Tuning a helical minibinder against 6,7-dimethyl-8-ribityllumazine synthase

The most distinctive residue of this site is an arginine with a glutamate one helical turn away on either side. It belongs to a highly charged surface of the target, bacterial 6,7-dimethyl-8-ribityllumazine synthase, which a 64-residue minibinder covers with two helices. Nothing here has been assayed: all structures and effects on binding are model predictions.

Target sequence: MRTSTGTALRRGEPVSEPSPARPAEPAASGHVYAACVGRFYQDLARRLVEGATRVFVEAGASVDVHEVPGAFELPLGAKYCAESGRYAGVVCLGAVIRGETDHYEYVSGEAARGIQVVQLDTGVPCAFGVLTVDNMDQALERAGGGKRHQGEDAAQAVLRMAELRRQLAGGGARLGRARTDQLRP

Starting binder: MSPSNLRKAKKVIKKQRELDRKFADERRALKKAGSPKSARRLKKVMAEEDKFFDTTIATLQELQ

In silico complex, binder last:
Amino acid sequence: MRTSTGTALRRGEPVSEPSPARPAEPAASGHVYAACVGRFYQDLARRLVEGATRVFVEAGASVDVHEVPGAFELPLGAKYCAESGRYAGVVCLGAVIRGETDHYEYVSGEAARGIQVVQLDTGVPCAFGVLTVDNMDQALERAGGGKRHQGEDAAQAVLRMAELRRQLAGGGARLGRARTDQLRP
Amino acid sequence: MSPSNLRKAKKVIKKQRELDRKFADERRALKKAGSPKSARRLKKVMAEEDKFFDTTIATLQELQ
């Protein structure tokens, strides 16, 4: 076993060499993201979109907003966005409130599972920004005014995953832009 | 986005976050009070907040 020539063993090392000592803002500039939002709770949808938009804009990115009826429709909406080839990532926004949804666990579980399937199948990051809570008060506390904002957190997650994808591809400018193979039969 | 528009957007975002906290504090106080009068005011505060969010979203979309 060769052990003295560590350059021959590239795998298994932790990433011990740090990135440059001066971290820049996430390199999201010039990339476009989708926000796919369930509108069943219109006031919560508004808050979630605004929070996600803030994060994308601060990062220098653009965001297109696409509305679907509710959380159950988010997986298909995300699939449309991811397969379009237009987006570096998708943030899925919505709310499922236990006291107001007869099928709370079914809707929330299928939304989460479906969104996960979309991102694993397409390779396009799809962040879960869906409030799954017991009541409206909990929802509002996680959608602005407190320490946490689910829409902001999900947008940050998709930015980080899109950046990771570009870093591992060795040239992130090509990821998250329209692919030319979508223009040819 | 232009550097000028990004500066404008960051200013709008800072104000929005400040107002988020103020609205949340007011909602909590009105819920704690628990009277029919405070419940009526709470609905008005939430409607004001929604209108402000719509304005902020439209502004940020215009700037991006």

Each design makes one substitution in the reference, meaning the best binder so far. Target residues are always labelled as such, and all others are the binder's.

1. D50M, in helix 2, replaces an aspartate that forms salt bridges with target R46 and R47 but also sits near target D43. The predicted effect on binding is strongly positive, and this design becomes the reference. Methionine packs against all three residues, while Q16 and E49 give up some packing. Relief of the repulsion from target D43 probably outweighs the lost salt bridges.

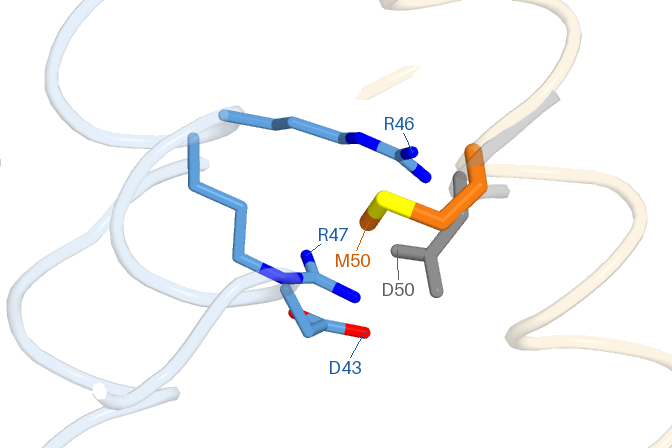
D50M beside target D43, R46 and R47, with the old side chain gray, the new one orange and target residues blue. These views use one predicted model apiece and draw its polar contacts as dashes; only those that persist from model to model count as bonds in the text.

2. E49N swaps the helix 2 glutamate that pairs with target R47 for a shorter, neutral amide. Modelled binding deteriorates sharply versus the reference. The binder can no longer be placed reliably, so there are no new contacts to interpret, though the salt bridge may well help fix its position.

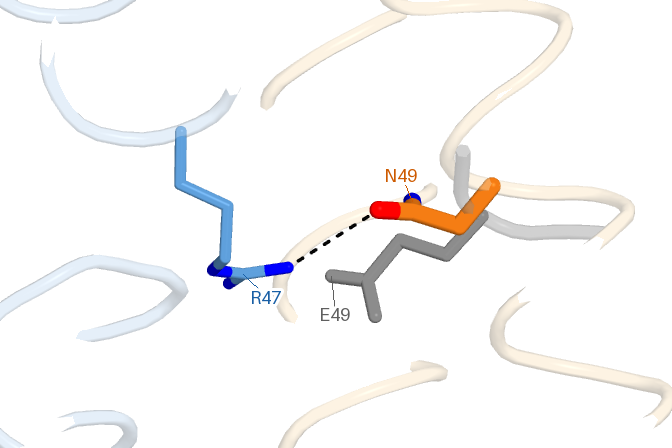
E49N shown with target R47.

3. Q61R, near the end of helix 2, changes a glutamine that only grazes target V65. What it does, basically, is leave predicted binding as it was, so Q61 stays. Arginine is just as marginal a neighbour to target V65, and although I57 picks up target T53, position 61 seems too peripheral to matter much.

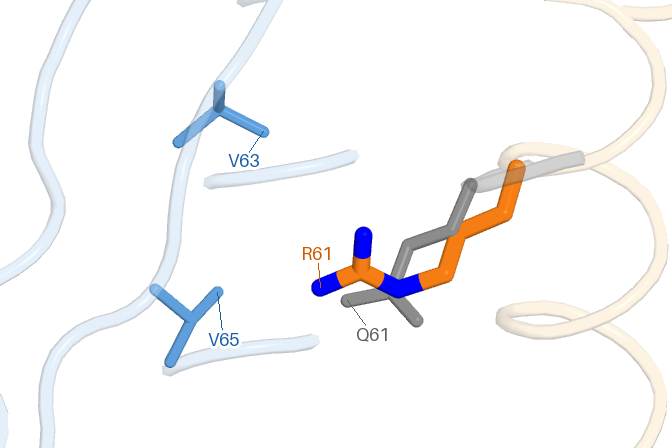
Q61R near target V63 and V65.

4. D20M, in helix 1, replaces an aspartate that pairs with target R54 while lying close to target E50. The computed effect on binding is strongly negative. Methionine merely brushes target R54 and G144. The setting resembles that of D50, but here the salt bridge appears to be worth more than the repulsion costs, and no real packing replaces it.

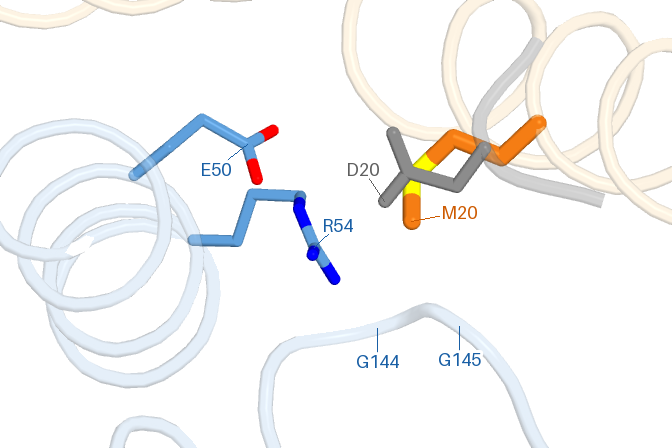
D20M among target E50, R54, G144 and G145.

5. M46E puts an acid in place of the helix 2 methionine resting on target L140. Predicted binding falls far below that of the reference. Glutamate finds no stable partner, and the salt bridge from R28 to target E141 disappears. Glutamate may be poorly accommodated in this design, but those lost contacts need not explain a drop so large.

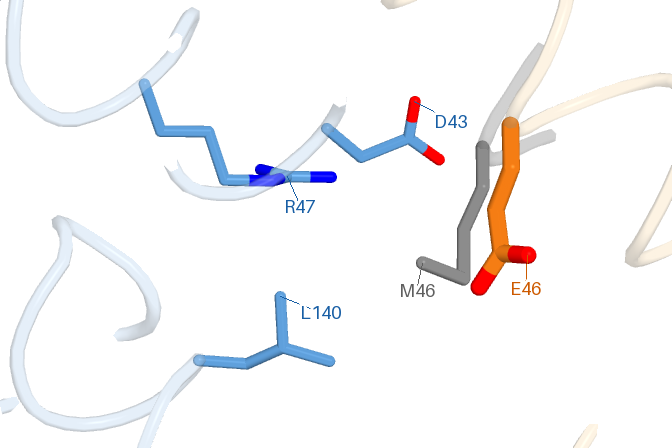
M46E with target D43, R47 and L140.

6. F53D exchanges a helix 2 aromatic ring, lying against target R47 and E50, for a small acid. In the model, what this does is reduce binding. Aspartate still touches both residues, but it brings negative charge next to target E50, a likely penalty on top of the lost nonpolar surface. Elsewhere, K10 and Q16 gain packing while I13 and M50 lose some.

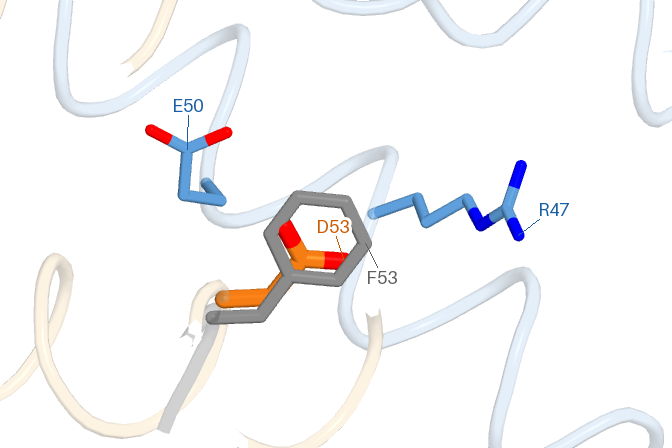
F53D against target R47 and E50.

7. Q16S shortens a helix 1 glutamine that makes only glancing contact with target E50 and R54. The predicted effect on binding is positive, and the substitution joins D50M in the reference. Serine hydrogen-bonds to both residues, suggesting that a short hydroxyl fits where the longer amide cannot engage. Contacts also form from M1, K10 and D20 to target G60, E58 and G144 respectively, while I13, M46 and M50 let go of target V57, L140 and R47.

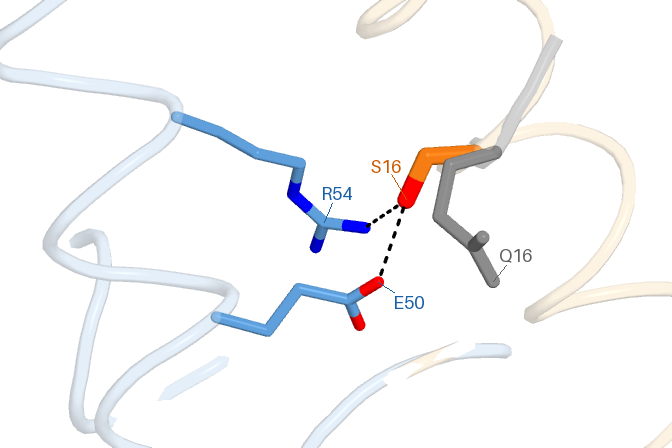
Q16S beside target E50 and R54.

8. D54K reverses the charge of a helix 2 aspartate that lies against target R46 and forms a salt bridge with it. Computed binding holds steady, and the reference keeps D54. Lysine still rests on the arginine despite their like charges, while I13 regains target V57 and M1 leaves target G60. This salt bridge apparently contributes little, as is common for ion pairs open to water.

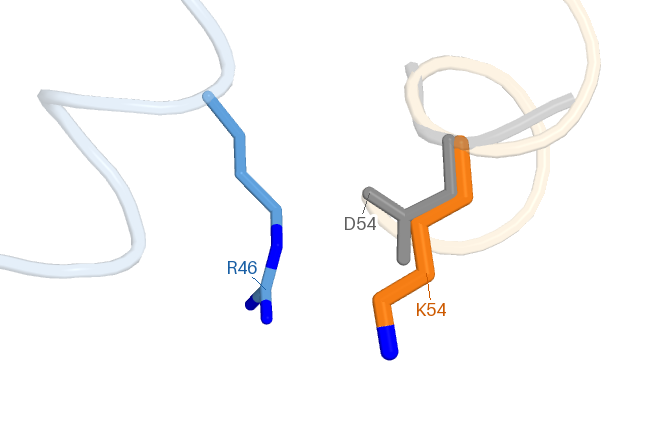
D54K at target R46, with the old binder laid onto the new pose.

9. M50Q offers a polar side chain of similar length in place of the methionine now touching target D43 and R46. Basically, expected binding is left where it was, and M50 stays. Glutamine keeps that packing and hydrogen-bonds to both residues, including the backbone of target D43. The new bonds may only repay the cost of stripping water from the amide.

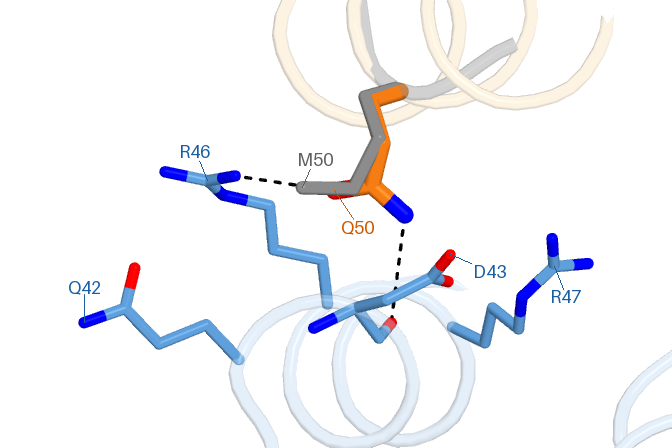
M50Q with target Q42, D43, R46 and R47.

10. A24S adds a hydroxyl to the helix 1 alanine that sits against G145 in a target loop. The modelled effect on binding is negative. Serine touches the same glycine, so the contacts do not explain the result. One possibility is that the hydroxyl is partly buried without a hydrogen-bond partner.

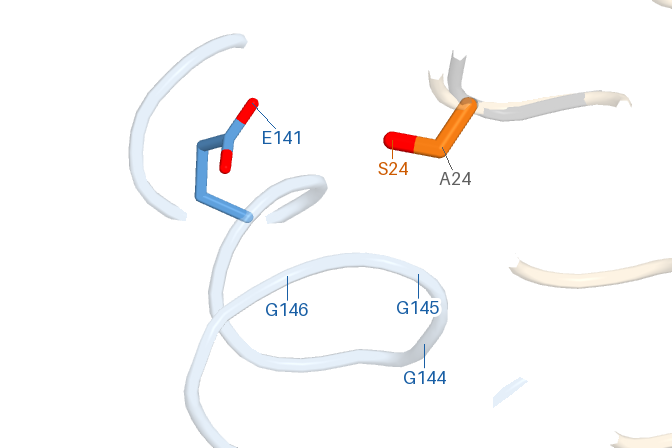
A24S facing target E141, G144, G145 and G146.

11. R27K keeps the positive charge at a helix 1 position close to target R47. Binding is predicted to deteriorate versus the reference. Lysine has the same like-charged neighbour, and D20 loses touch with target G144. Arginine's broader head group might help seat this part of the helix, but the contacts offer no clear cause.

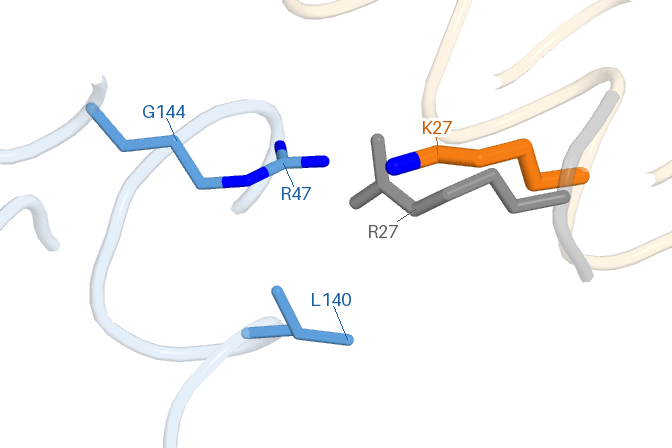
R27K with target R47, L140 and G144.

12. F53I replaces the ring, now lying across target R46, R47 and E50, with a smaller, branched hydrophobe. What this does is boost predicted binding, and the design becomes the reference. Isoleucine covers the same residues, M46 returns to target L140 and M50 to target R47, though T56 loses a hydrogen bond to target E50. A compact nonpolar group probably lets helix 2 settle better, without the charge that aspartate brings.

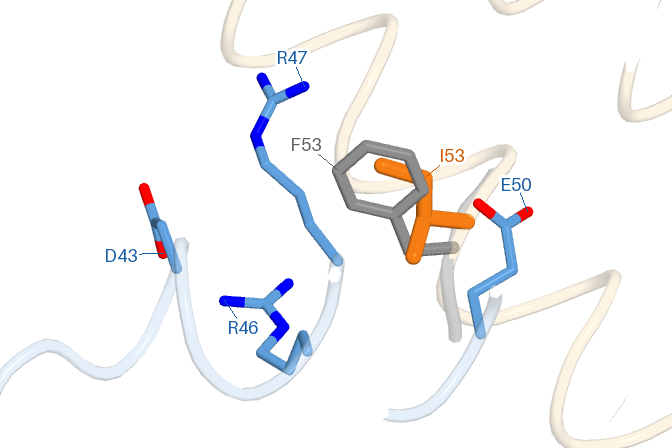
F53I among target D43, R46, R47 and E50.

13. D54E lengthens the acid paired with target R46 by one carbon. The computed effect on binding is neutral, so it is not carried forward. Glutamate keeps the salt bridge, and both it and I57 now lean on that arginine. With aspartate, glutamate and lysine faring alike, position 54 looks indifferent to charge.

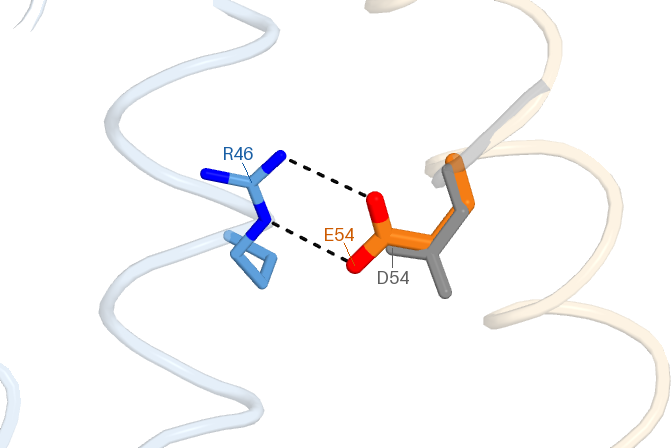
D54E next to target R46.

14. D20K puts a positive charge where aspartate pairs with target R54, touches target G144 and lies near target E50. Modelled binding drops steeply versus the reference. Lysine holds no lasting contact and the binder shifts, with M1, K10 and R17 all losing packing. Since methionine also fares badly here, the carboxylate's link to target R54 is likely an anchor.

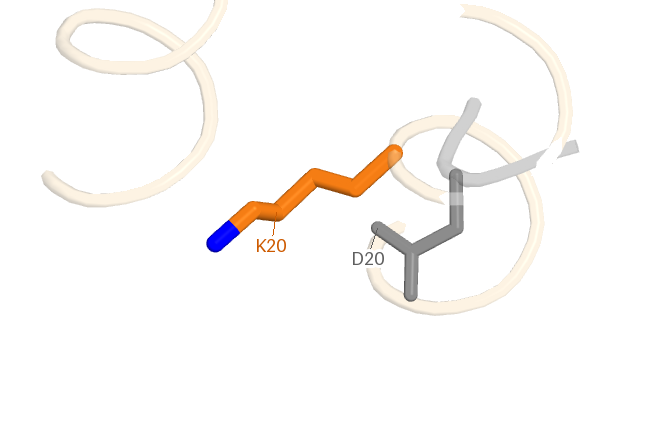
D20K, with the old binder laid onto the new pose and no target residue near enough to draw.

15. M50I introduces a branched side chain where methionine spans target D43, R46 and R47. In essence, predicted binding stays as it was, and the reference is unchanged. Isoleucine reaches target D43 and R46 but not target R47. Three different uncharged residues now perform similarly, which suggests that being rid of the aspartate matters more than exact shape.

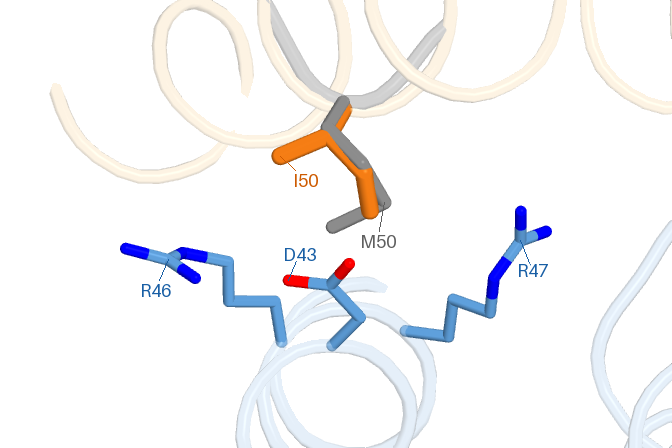
M50I beside target D43, R46 and R47.

16. T56K replaces a helix 2 threonine that rests on target E50 with a long, positive side chain. The predicted effect on binding is strongly negative. Lysine forms neither a salt bridge with that glutamate nor any other persistent contact, and K10, M46 and L60 lose their hold on target E58, L140 and V57 respectively. It may be too long for this spot, disturbing the fit of both helices.

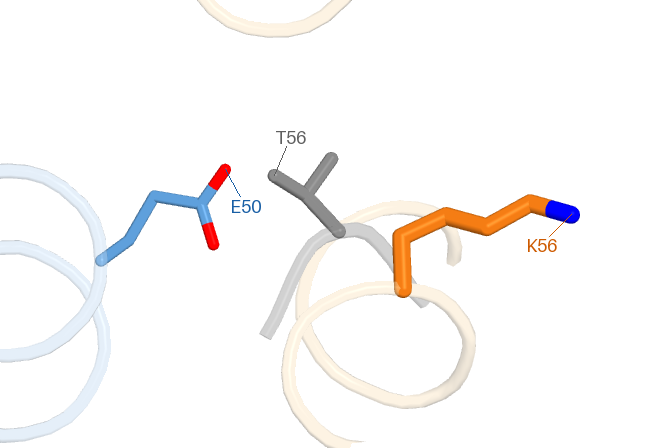
T56K near target E50.

17. M46D places a short acid where methionine again lies on target L140. Computed binding holds steady versus the reference, which keeps M46. Aspartate has no consistent partner, and R28 loses its salt bridge to target E141. The same losses accompany the large drop with M46E, so the contacts cannot explain the difference. Side-chain length could matter, as could the Q16S and F53I now in the background.

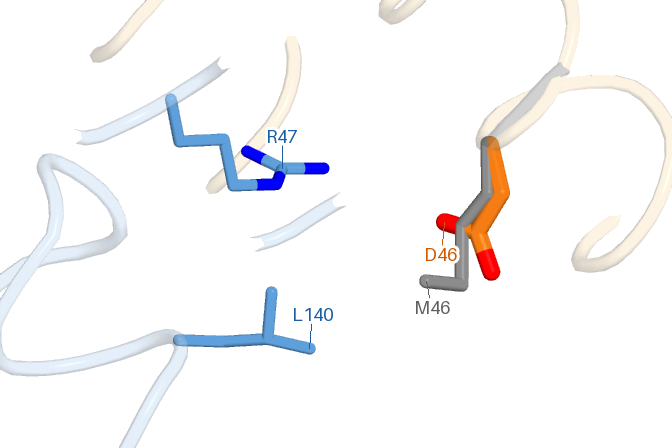
M46D with target R47 and L140.

18. R17G removes a helix 1 side chain that forms salt bridges with target E58 and E152 and lies against the like-charged target R54. What it does, basically, is leave predicted binding unchanged, so R17 stays. Glycine makes only faint contact with target R54. Losing the repulsion may offset losing the salt bridges.

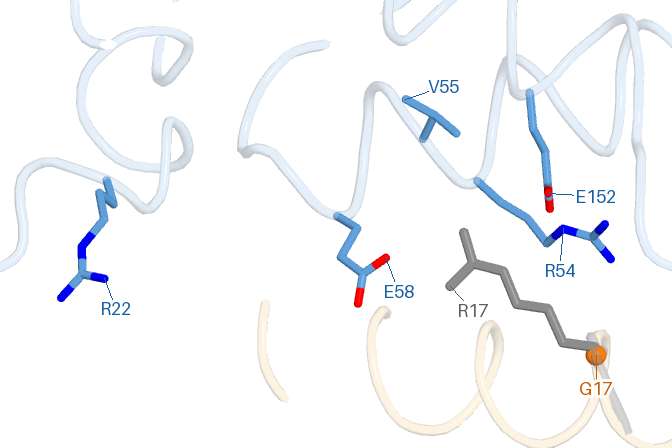
R17G with target R22, R54, V55, E58 and E152.

The best overall is design 12, which combines D50M, Q16S and F53I. It is predicted to bind far better than the starting binder, and its interface is modelled with confidence.

Final binder: MSPSNLRKAKKVIKKSRELDRKFADERRALKKAGSPKSARRLKKVMAEEMKFIDTTIATLQELQ

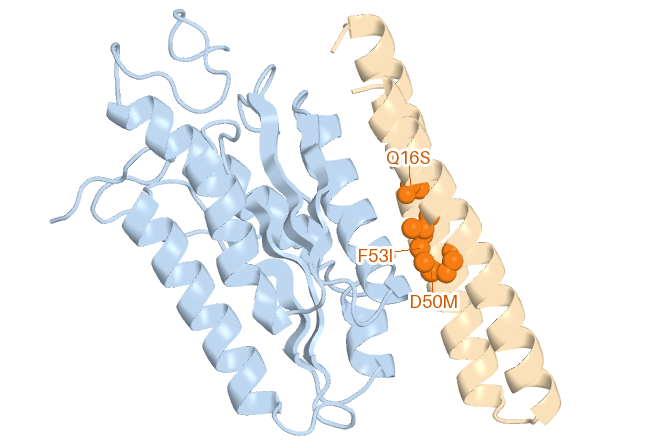
The whole final complex, with the target pale blue, the binder pale orange and the side chains changed by Q16S, D50M and F53I as orange spheres.

So what does this target want? The predictions favor two acidic anchors, D20 against target R54 and E49 against target R47, although the case for E49 rests on a variant with an uncertain pose. On helix 1 they also favor serine at 16, hydrogen-bonding to target E50 and R54, alanine over serine at 24 against the target's glycine loop, and arginine over lysine at 27. On helix 2 they favor an uncharged residue at 50 beside target D43, a compact hydrophobe at 53 across target R46, R47 and E50, and threonine over lysine at 56. I13, I57 and L60 add nonpolar packing along the same target helix, but no design tests them.

Positions 17, 54 and 61 tolerate the substitutions tried, so a salt bridge in the model is not necessarily one that matters. At 46 the evidence is mixed and methionine is the safer choice. The predictions argue against acids at 50 or 53, where the target has carboxylates of its own nearby, and against giving up the acids at 20 and 49.